Minibinder substitutions against a DUF6915 domain-containing protein

Target, a DUF6915 domain-containing protein: MAQSWKHAEASARHFGGVPEDYIAIHEWIDQFKNVVGDVTHRQYLHHSSGPWMAQEVFGRTIRNSAGKQIVVRDIAENHITEDLGWIPSPADWSACLTCKVWMGGKRNKFIGREELLKSSLPHPNKSRKEVE

Starting minibinder: MSKEEEVVWLLQTFALALLIQAKRAQKGGGPVSKEEMDKIFDKASDIALEYLEKLIEEGIDLDKNLEEILSDLKKVVDENIDKILNN

Here is the predicted structure of the unmutated complex.
């Protein structure tokens, strides 16, 4: 798993400035590692919509310490490409899941919840009872 | 994967990211507990489904308006963040 600082260093090499200009964006993209604890955390933000989400949080551009305007989407896309070698769609990630949570009922409509919480796989229509 | 399923997933994921970030900030950067995470997941799911139903009722083209949809979701979450996190 690449450290967010290593991505910030790569951004500084690519766009100029210093790693401190970029670290907050890279930490945001990696935030689910604090929830999941392995590389599957990437399913949440390492996809084609993640850079658009990053722009909603940080703005369309940032100004680095060298005075240059940098498009936030470009920073985020570089992060994903550095980690995965390409930018998958949300559908590409969904195809990798072994459990289709929304197919199991109203209570399990969030994709990947069992993997994210590291809980046992629920019965298709009994998931909330098993969690309680 | 249908388009509505994809949009629900994106809305859930974005709402979840926003709520986790806000909860951590509320706690001074400390970890989110399992109990807090469970509540945040439920809130993110509810927000996403309610908002998707609104988009469908209004006839919004989900392909053409994704940036606006994400921007509007962020505004709703930000404006109600204390209520969402403290319920």
């Amino acid at each position: 798993m690449a450290q967010s600082w290593k991505h910030a260093e790569a951004s500084a090499r690519h766009f100029g400035g210093v790693p401190e200009d970029y670290i907050a964006i890279h930490e945001w993209i990696d935030q689910f590692k604090n929830v999941v604890g392995d590389v599957t955390h990437r399913q949440y933000l390492h996809h084609s919509s993640g850079p658009w989400m990053a722009q909603e949080v940080f703005g369309r551009t940032i100004r680095n310490s060298a005075g240059k305007q940098i498009v936030v989407r470009d920073i985020a896309e570089n992060h994903i490409t550095e980690d995965l070698g390409w930018i998958p769609s949300p559908a590409d990630w969904s195809a990798c899941l072994t459990c289709k949570v929304w197919m199991g009922g109203k209570r399990n409509k969030f994709i990947g919840r069992e993997e994210l919480l590291k809980s046992s796989l629920p019965h298709p229509n009994k998931s909330r009872k098993e969690v309680e | 994967m249908s388009k509505e399923e994809e949009v629900v997933w994106l809305l859930q994921t974005f709402a979840l990211a926003l709520l986790i970030q806000a909860k951590r900030a509320q706690k001074g950067g400390g970890p989110v507990s399992k109990e807090e995470m469970d509540k945040i997941f439920d809130k993110a799911s509810d927000i996403a489904l309610e908002y998707l139903e609104k988009l469908i009722e209004e006839g919004i083209d989900l392909d053409k308006n994704l940036e606006e949809i994400l921007s509007d979701l962020k505004k709703v979450v930000d404006e109600n963040i204390d209520k969402i996190l403290n319920n």

All structures and binding effects here were computed rather than measured, and they may be mistaken.

Mutant 1. L16V and S71R were made in the starting design, where binder Leu16 lay against target Phe32 and binder Ser71 grazed target Glu56. Adding them was predicted to make binding much weaker, and no reliable complex emerged. Valine is shorter than leucine and less suited to a helix, which may have cost the Phe32 contact, though the arginine could also have been responsible.

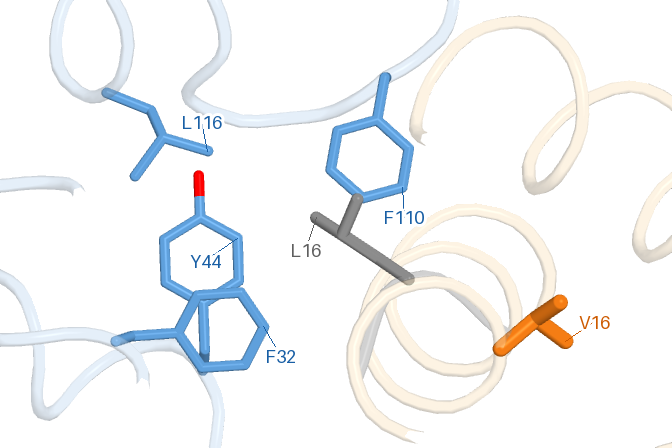
L16V overlaid on the earlier pose near target Phe32 and Tyr44, with the old side chain gray, the new one orange and target residues blue. These views use one predicted model apiece and draw its polar contacts as dashes; some don't hold up in repeat predictions, and the text doesn't count them.

Mutant 2. This combined E5N, S45Y and L70M. Of the old binder residues, only Leu70 had steady partners, target Trp52 and Met53. With these in place, predicted binding fell, and the binder's placement became uncertain. Flexible methionine may have fitted that hydrophobic patch less well, or tyrosine may have been too large for a serine's place.

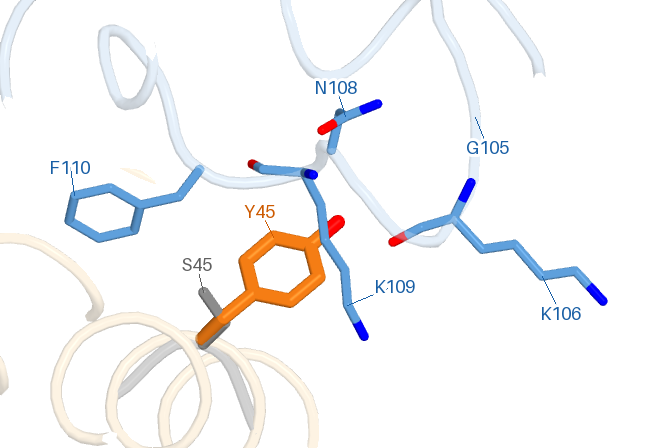
S45Y overlaid on the earlier pose near target Lys109 and Phe110.

Mutant 3. E67Y, L70T and S71A altered the binder's third helix, where Glu67 touched target Trp52, Leu70 touched Trp52 and Met53, and Ser71 brushed Glu56. The computed verdict was reduced binding, with no dependable pose. Small, polar threonine plausibly covered less of the hydrophobic patch than leucine had.

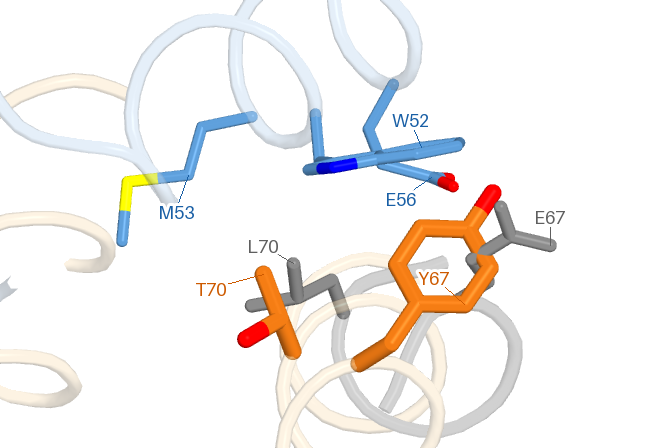
E67Y and L70T with target Trp52, Met53 and Glu56.

Mutant 4. W9Q, Q12V and S71K replaced binder residues that rested on target Tyr44, rested on Phe110 and skimmed Glu56, respectively. What they produced in the model was far weaker binding, with no clear docking. Losing the aromatic ring beside Tyr44 was a likely cost, and offering a lysine to the acidic Glu56 did not rescue the combination.

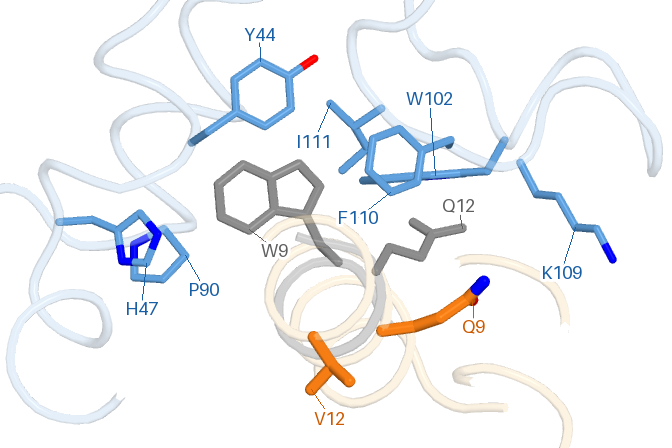
W9Q and Q12V overlaid on the earlier pose near target Tyr44, Pro90 and Phe110.

Mutant 5. F14E, L16F and L49F came together. Binder Phe14 sat among target Trp28, Met53, Glu56 and Val57, while binder Leu16 met target Phe32 and binder Leu49 met target Lys109. Adding the three was expected to weaken binding greatly, and no trustworthy pose remained. F14E was the chief suspect, since it would bury a negative charge in a mostly hydrophobic site beside another glutamate.

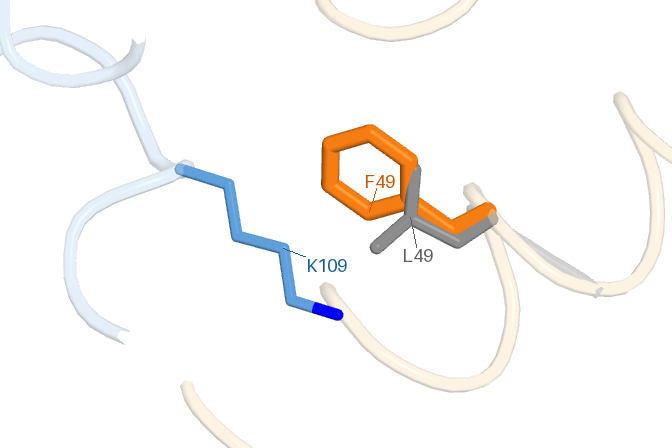
L49F overlaid on the earlier pose beside target Lys109.

Mutant 6. A17F and D46Q changed binder Ala17, which lay against target Phe32, and binder Asp46, which just reached target Lys109. With both in place, predicted binding dropped steeply and the pose was unresolved. An alanine in contact implies a close approach, so there was probably no room for a ring.

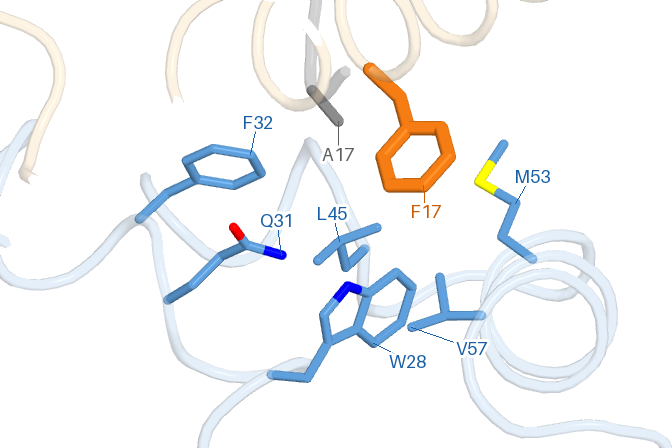
A17F among target Trp28, Gln31, Phe32 and Leu45.

Mutant 7. I20Q and E67Q replaced binder Ile20, against target Phe32, and binder Glu67, against target Trp52. The computed verdict was improved binding, and this mutant became the current lead. In a shifted pose, binder Gln20 kept the Phe32 contact and hydrogen-bonded to both the side chain and backbone of target Gln31, while binder Gln67 stayed on Trp52. Binder Ala17 also gained target Leu45, and binder Phe41 gained target Pro124. An amide can make polar bonds that isoleucine cannot, which may explain the gain, although removing a charge at 67 could have helped too.

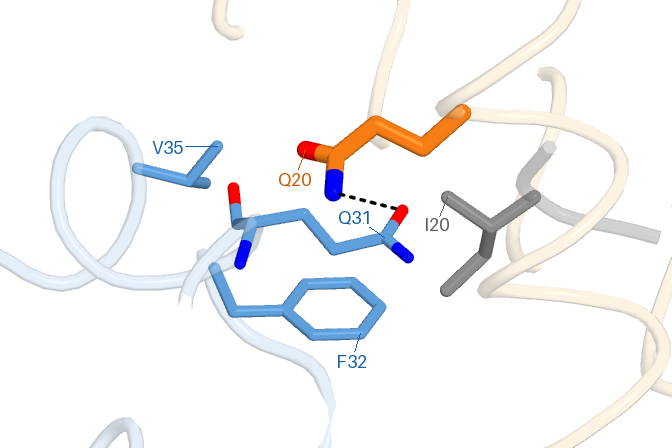
I20Q with target Gln31, Phe32 and Val35.

Mutant 8. W9Y, A17R and L49F were made in the current lead. There, binder Trp9 touched target Gln43, His47, Pro90, Ser120 and Leu121; binder Ala17 touched target Phe32 and Leu45; and binder Leu49 touched target Arg113 and Leu117. The predicted result was much weaker binding, without a credible complex. Arginine probably brought too much bulk and charge into the tight hydrophobic space at 17, so little could be inferred about the other two.

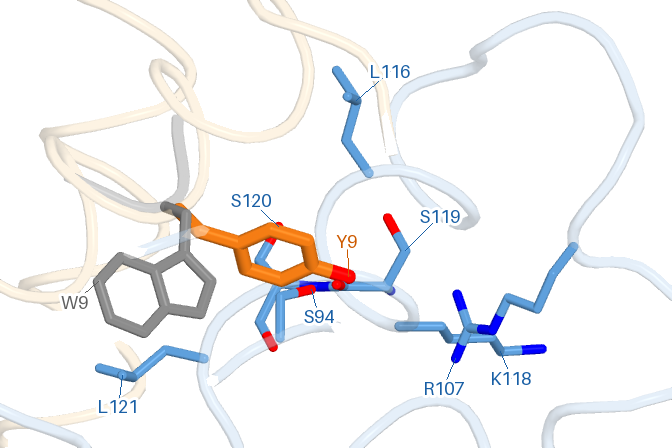
W9Y overlaid on the earlier pose near target Ser120 and Leu121.

Mutant 9. A17K, K34E and Q67N changed the binder residues contacting target Phe32 and Leu45, Asn125, and Trp52, respectively. Adding them was predicted to make binding far weaker, and the binder found no definite position. Lysine was a third large residue at 17 to accompany a heavy loss, consistent with crowding, though the shorter Asn67 may also have fallen short of Trp52.

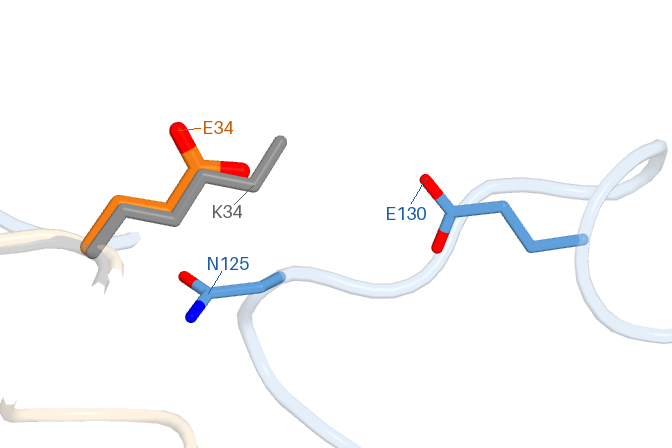
K34E overlaid on the earlier pose near target Asn125 and Glu130.

Mutant 10. This carried L16K, S45V and K74V. Binder Leu16 lay on target Phe32, binder Ser45 brushed target Leu117, and binder Lys74 lay along target Glu56 and Val57. With these in place, modelled binding fell sharply and the docking was unreliable. The mutant put a charge beside an aromatic ring and removed a long, positive side chain from beside a glutamate, and either could have hurt.

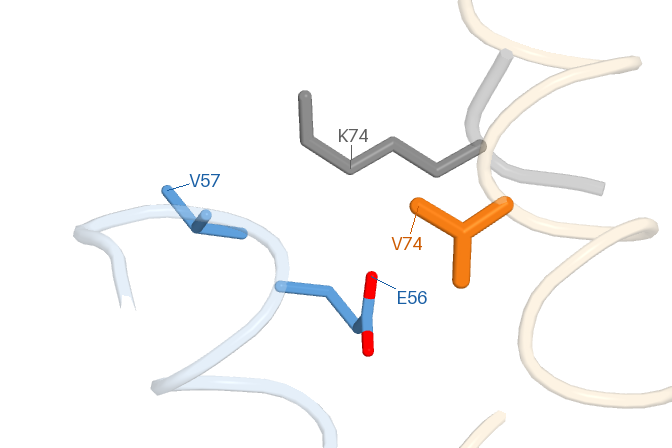
K74V overlaid on the earlier pose beside target Glu56 and Val57.

Mutant 11. L18R, D38H and L49P replaced binder Leu18, which grazed target Val57; binder Asp38, hydrogen-bonded to target His123 and Asn125; and binder Leu49, against target Arg113 and Leu117. The computed verdict was greatly reduced binding. The pose moved, leaving binder Arg18 and His38 without steady partners and binder Pro49 against target Lys109. Binder Gln12 gained target Phe110, but binder Gln21 lost its hydrogen bond to target Trp28, and binder Gln20 slid off target Phe32 toward Gln31. The lost bonds and a proline distorting the second helix were both plausible causes.

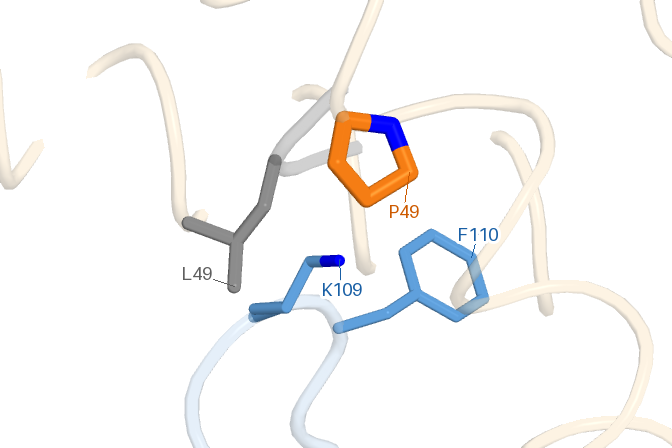
L49P near target Lys109 and Phe110, with the old binder overlaid on the new pose.

Mutant 12. W9F, F41I and L70F came together. Binder Trp9 touched target Gln43, His47, Pro90, Ser120 and Leu121, binder Phe41 lay along the target loop from Leu121 to Pro124, and binder Leu70 touched target Met53. What they produced was tighter predicted binding, and the mutant became the current lead. Binder Phe9 met target Tyr44, Pro90 and Ser120, binder Phe70 spanned target Ser49 and Met53, and binder Ile41 only brushed target Pro122. Binder Thr13 gained target Phe32, while the binder lost its Ala17 contact with Leu45, Gln20 contact with Phe32 and Ser71 hydrogen bond to Glu56. The two phenylalanines may have fitted their hydrophobic sites well enough to offset these losses, but neither was tested alone.

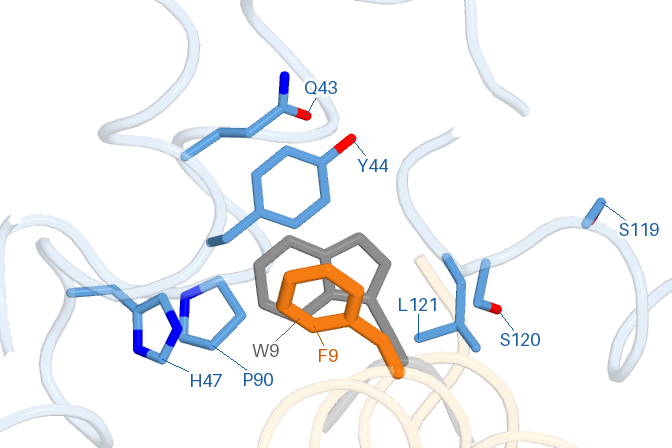
W9F among target Tyr44, His47, Pro90 and Ser120.

Mutant 13. F14I and K74Y replaced binder Phe14, against target Met53, Glu56 and Val57, and binder Lys74, against Glu56. Adding them was expected to weaken binding severely, and no convincing pose was found. Isoleucine is hydrophobic too, so the site may need the breadth of a ring, unless losing the positive charge near Glu56 was the main cost.

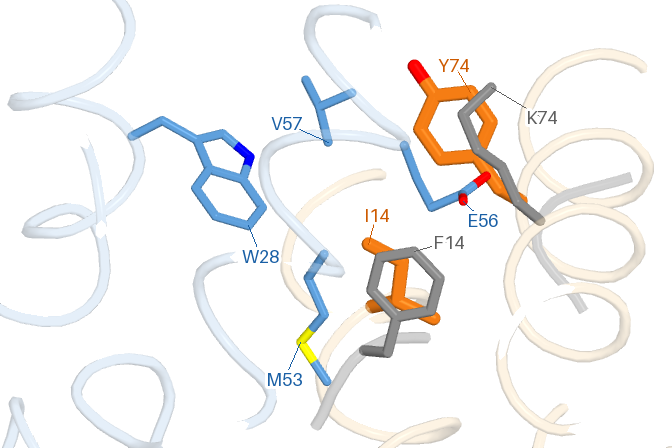
F14I and K74Y with target Trp28, Met53, Glu56 and Val57.

Mutant 14. Q21R and S71P changed binder Gln21, by then only lightly touching target Trp28, Gln31 and Val57, and binder Ser71, which skimmed target Glu56. With the pair in place, predicted binding fell a long way. In a shifted pose, binder Arg21 lay on Trp28 and Val57, binder Pro71 on Glu56, and binder Phe70 reached target Trp52. However, binder Thr13 lost target Phe32, binder Phe14 lost Val57, and binder Gln20 lost its bond to the Gln31 backbone. These losses all lay on the binder's first helix, suggesting that the long arginine had displaced it.

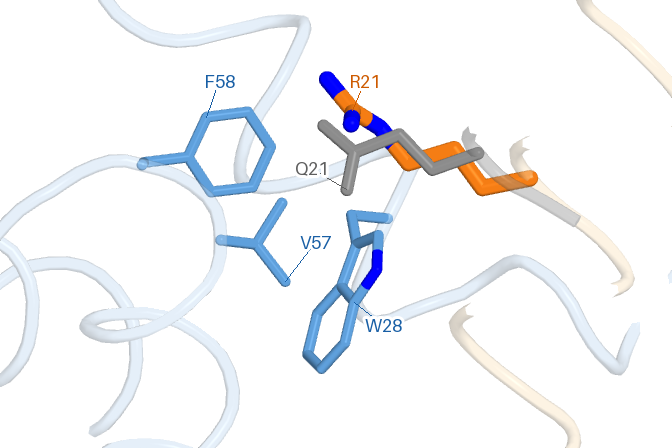
Q21R with target Trp28, Val57 and Phe58.

Mutant 15. This combined Y51H, S71P and V76F. Binder Tyr51 and Val76 had no steady target partners, and binder Ser71 grazed target Glu56. The computed verdict was improved binding, making this the current lead. Binder Pro71 settled against Glu56 and binder Phe70 gained target Trp52, while binder His51 and Phe76 made no steady contact. Both gains had also appeared in mutant 14, so the proline probably caused them, and Q21R became the likelier source of that mutant's loss. The contacts did not reveal whether Y51H or V76F contributed.

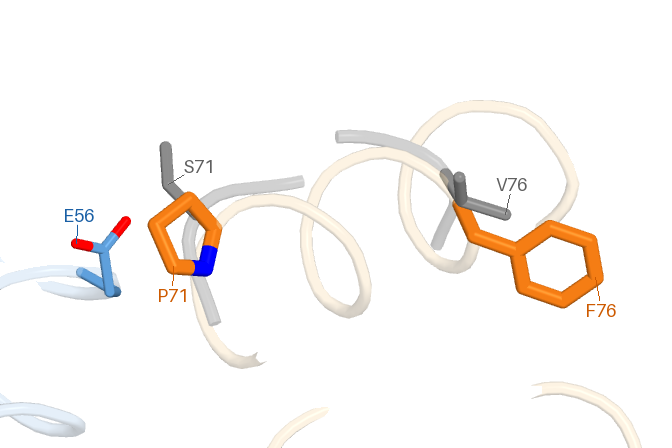
S71P and V76F, shown with target Glu56.

Mutant 16. D42E, Q67I and P71Y replaced binder Asp42, which had no steady partner, binder Gln67, against target Trp52, and binder Pro71, against target Glu56. The modelled result was much weaker binding and an undetermined pose. Tyrosine may have crowded position 71, where arginine and lysine had also accompanied large losses, or branched isoleucine may have suited Trp52 poorly.

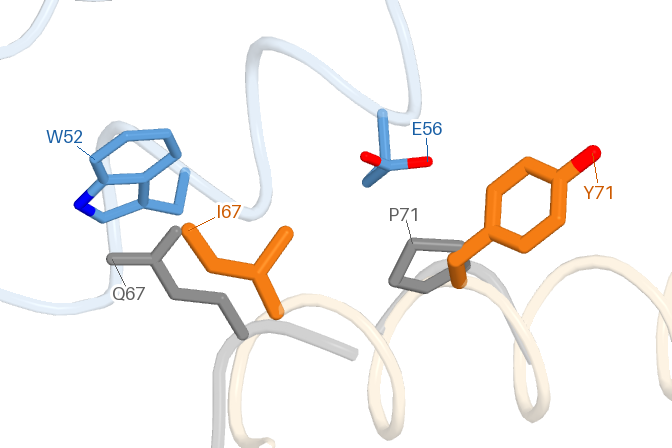
P71Y and Q67I overlaid on the earlier pose near target Trp52 and Glu56.

Mutant 17. M1F, F14P and E50S changed binder Met1, against target Pro90 and Ser94; binder Phe14, among target Trp28, Met53, Glu56 and Val57; and binder Glu50, which lacked a steady contact. Adding them was predicted to make binding far weaker, with no secure placement. Proline at 14 would both vacate the hydrophobic site and disturb the middle of the first helix, making it the likeliest cause.

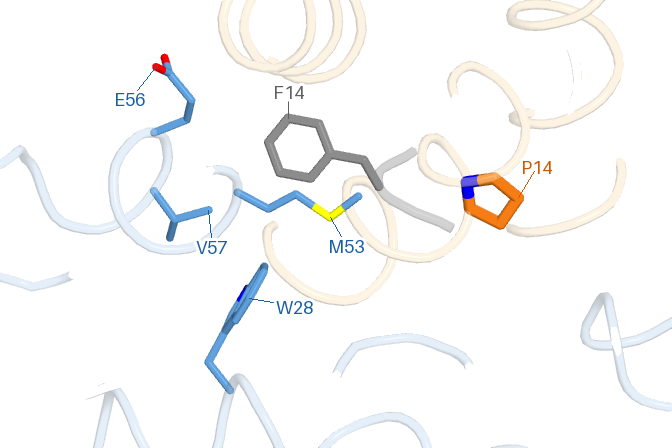
F14P overlaid on the earlier pose among target Trp28, Met53, Glu56 and Val57.

The best design overall was mutant 15, carrying W9F, I20Q, F41I, Y51H, E67Q, L70F, S71P and V76F. It was predicted to bind far better than the starting design, and its interface was modelled with confidence.

Final minibinder: MSKEEEVVFLLQTFALALLQQAKRAQKGGGPVSKEEMDKIIDKASDIALEHLEKLIEEGIDLDKNLQEIFPDLKKFVDENIDKILNN

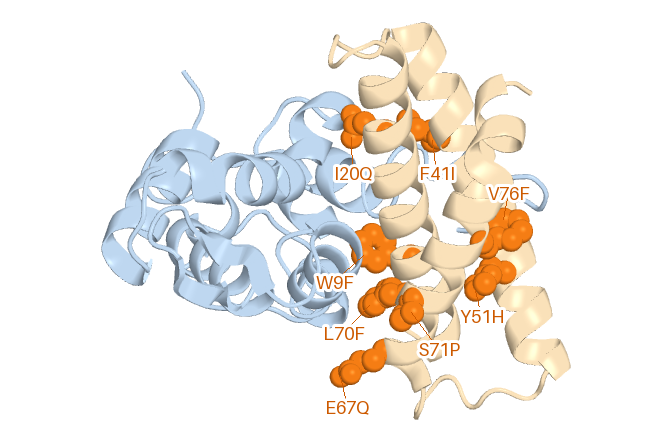
The whole final complex, with the target pale blue, the binder pale orange and side chains that differ from the start as orange spheres.

The predictions favored a largely hydrophobic first helix with polar residues at one end. Binder Phe14 sat among target Trp28, Met53, Glu56 and Val57, binder Phe9 against target Tyr44 and Pro90, and binder Leu10 against target Ser49 and Met53. Binder Thr13, Leu16 and a small Ala17 surrounded target Phe32, while the amides of binder Gln20 and Gln21 hydrogen-bonded to target Gln31 and Trp28, respectively. On the third helix, the favored binder residues were a neutral Gln67 on target Trp52, an aromatic Phe70 across target Ser49, Trp52 and Met53, and a compact Pro71 and positive Lys74 beside target Glu56.

The predictions disfavored replacing binder Phe14, Leu16 or Lys74, large side chains at 17 or 71, arginine at 21, and proline at 14 or 49. Because every mutant carried several substitutions, these preferences were inferred from combinations, with the most consistent support for keeping Phe14, Leu16 and Ala17.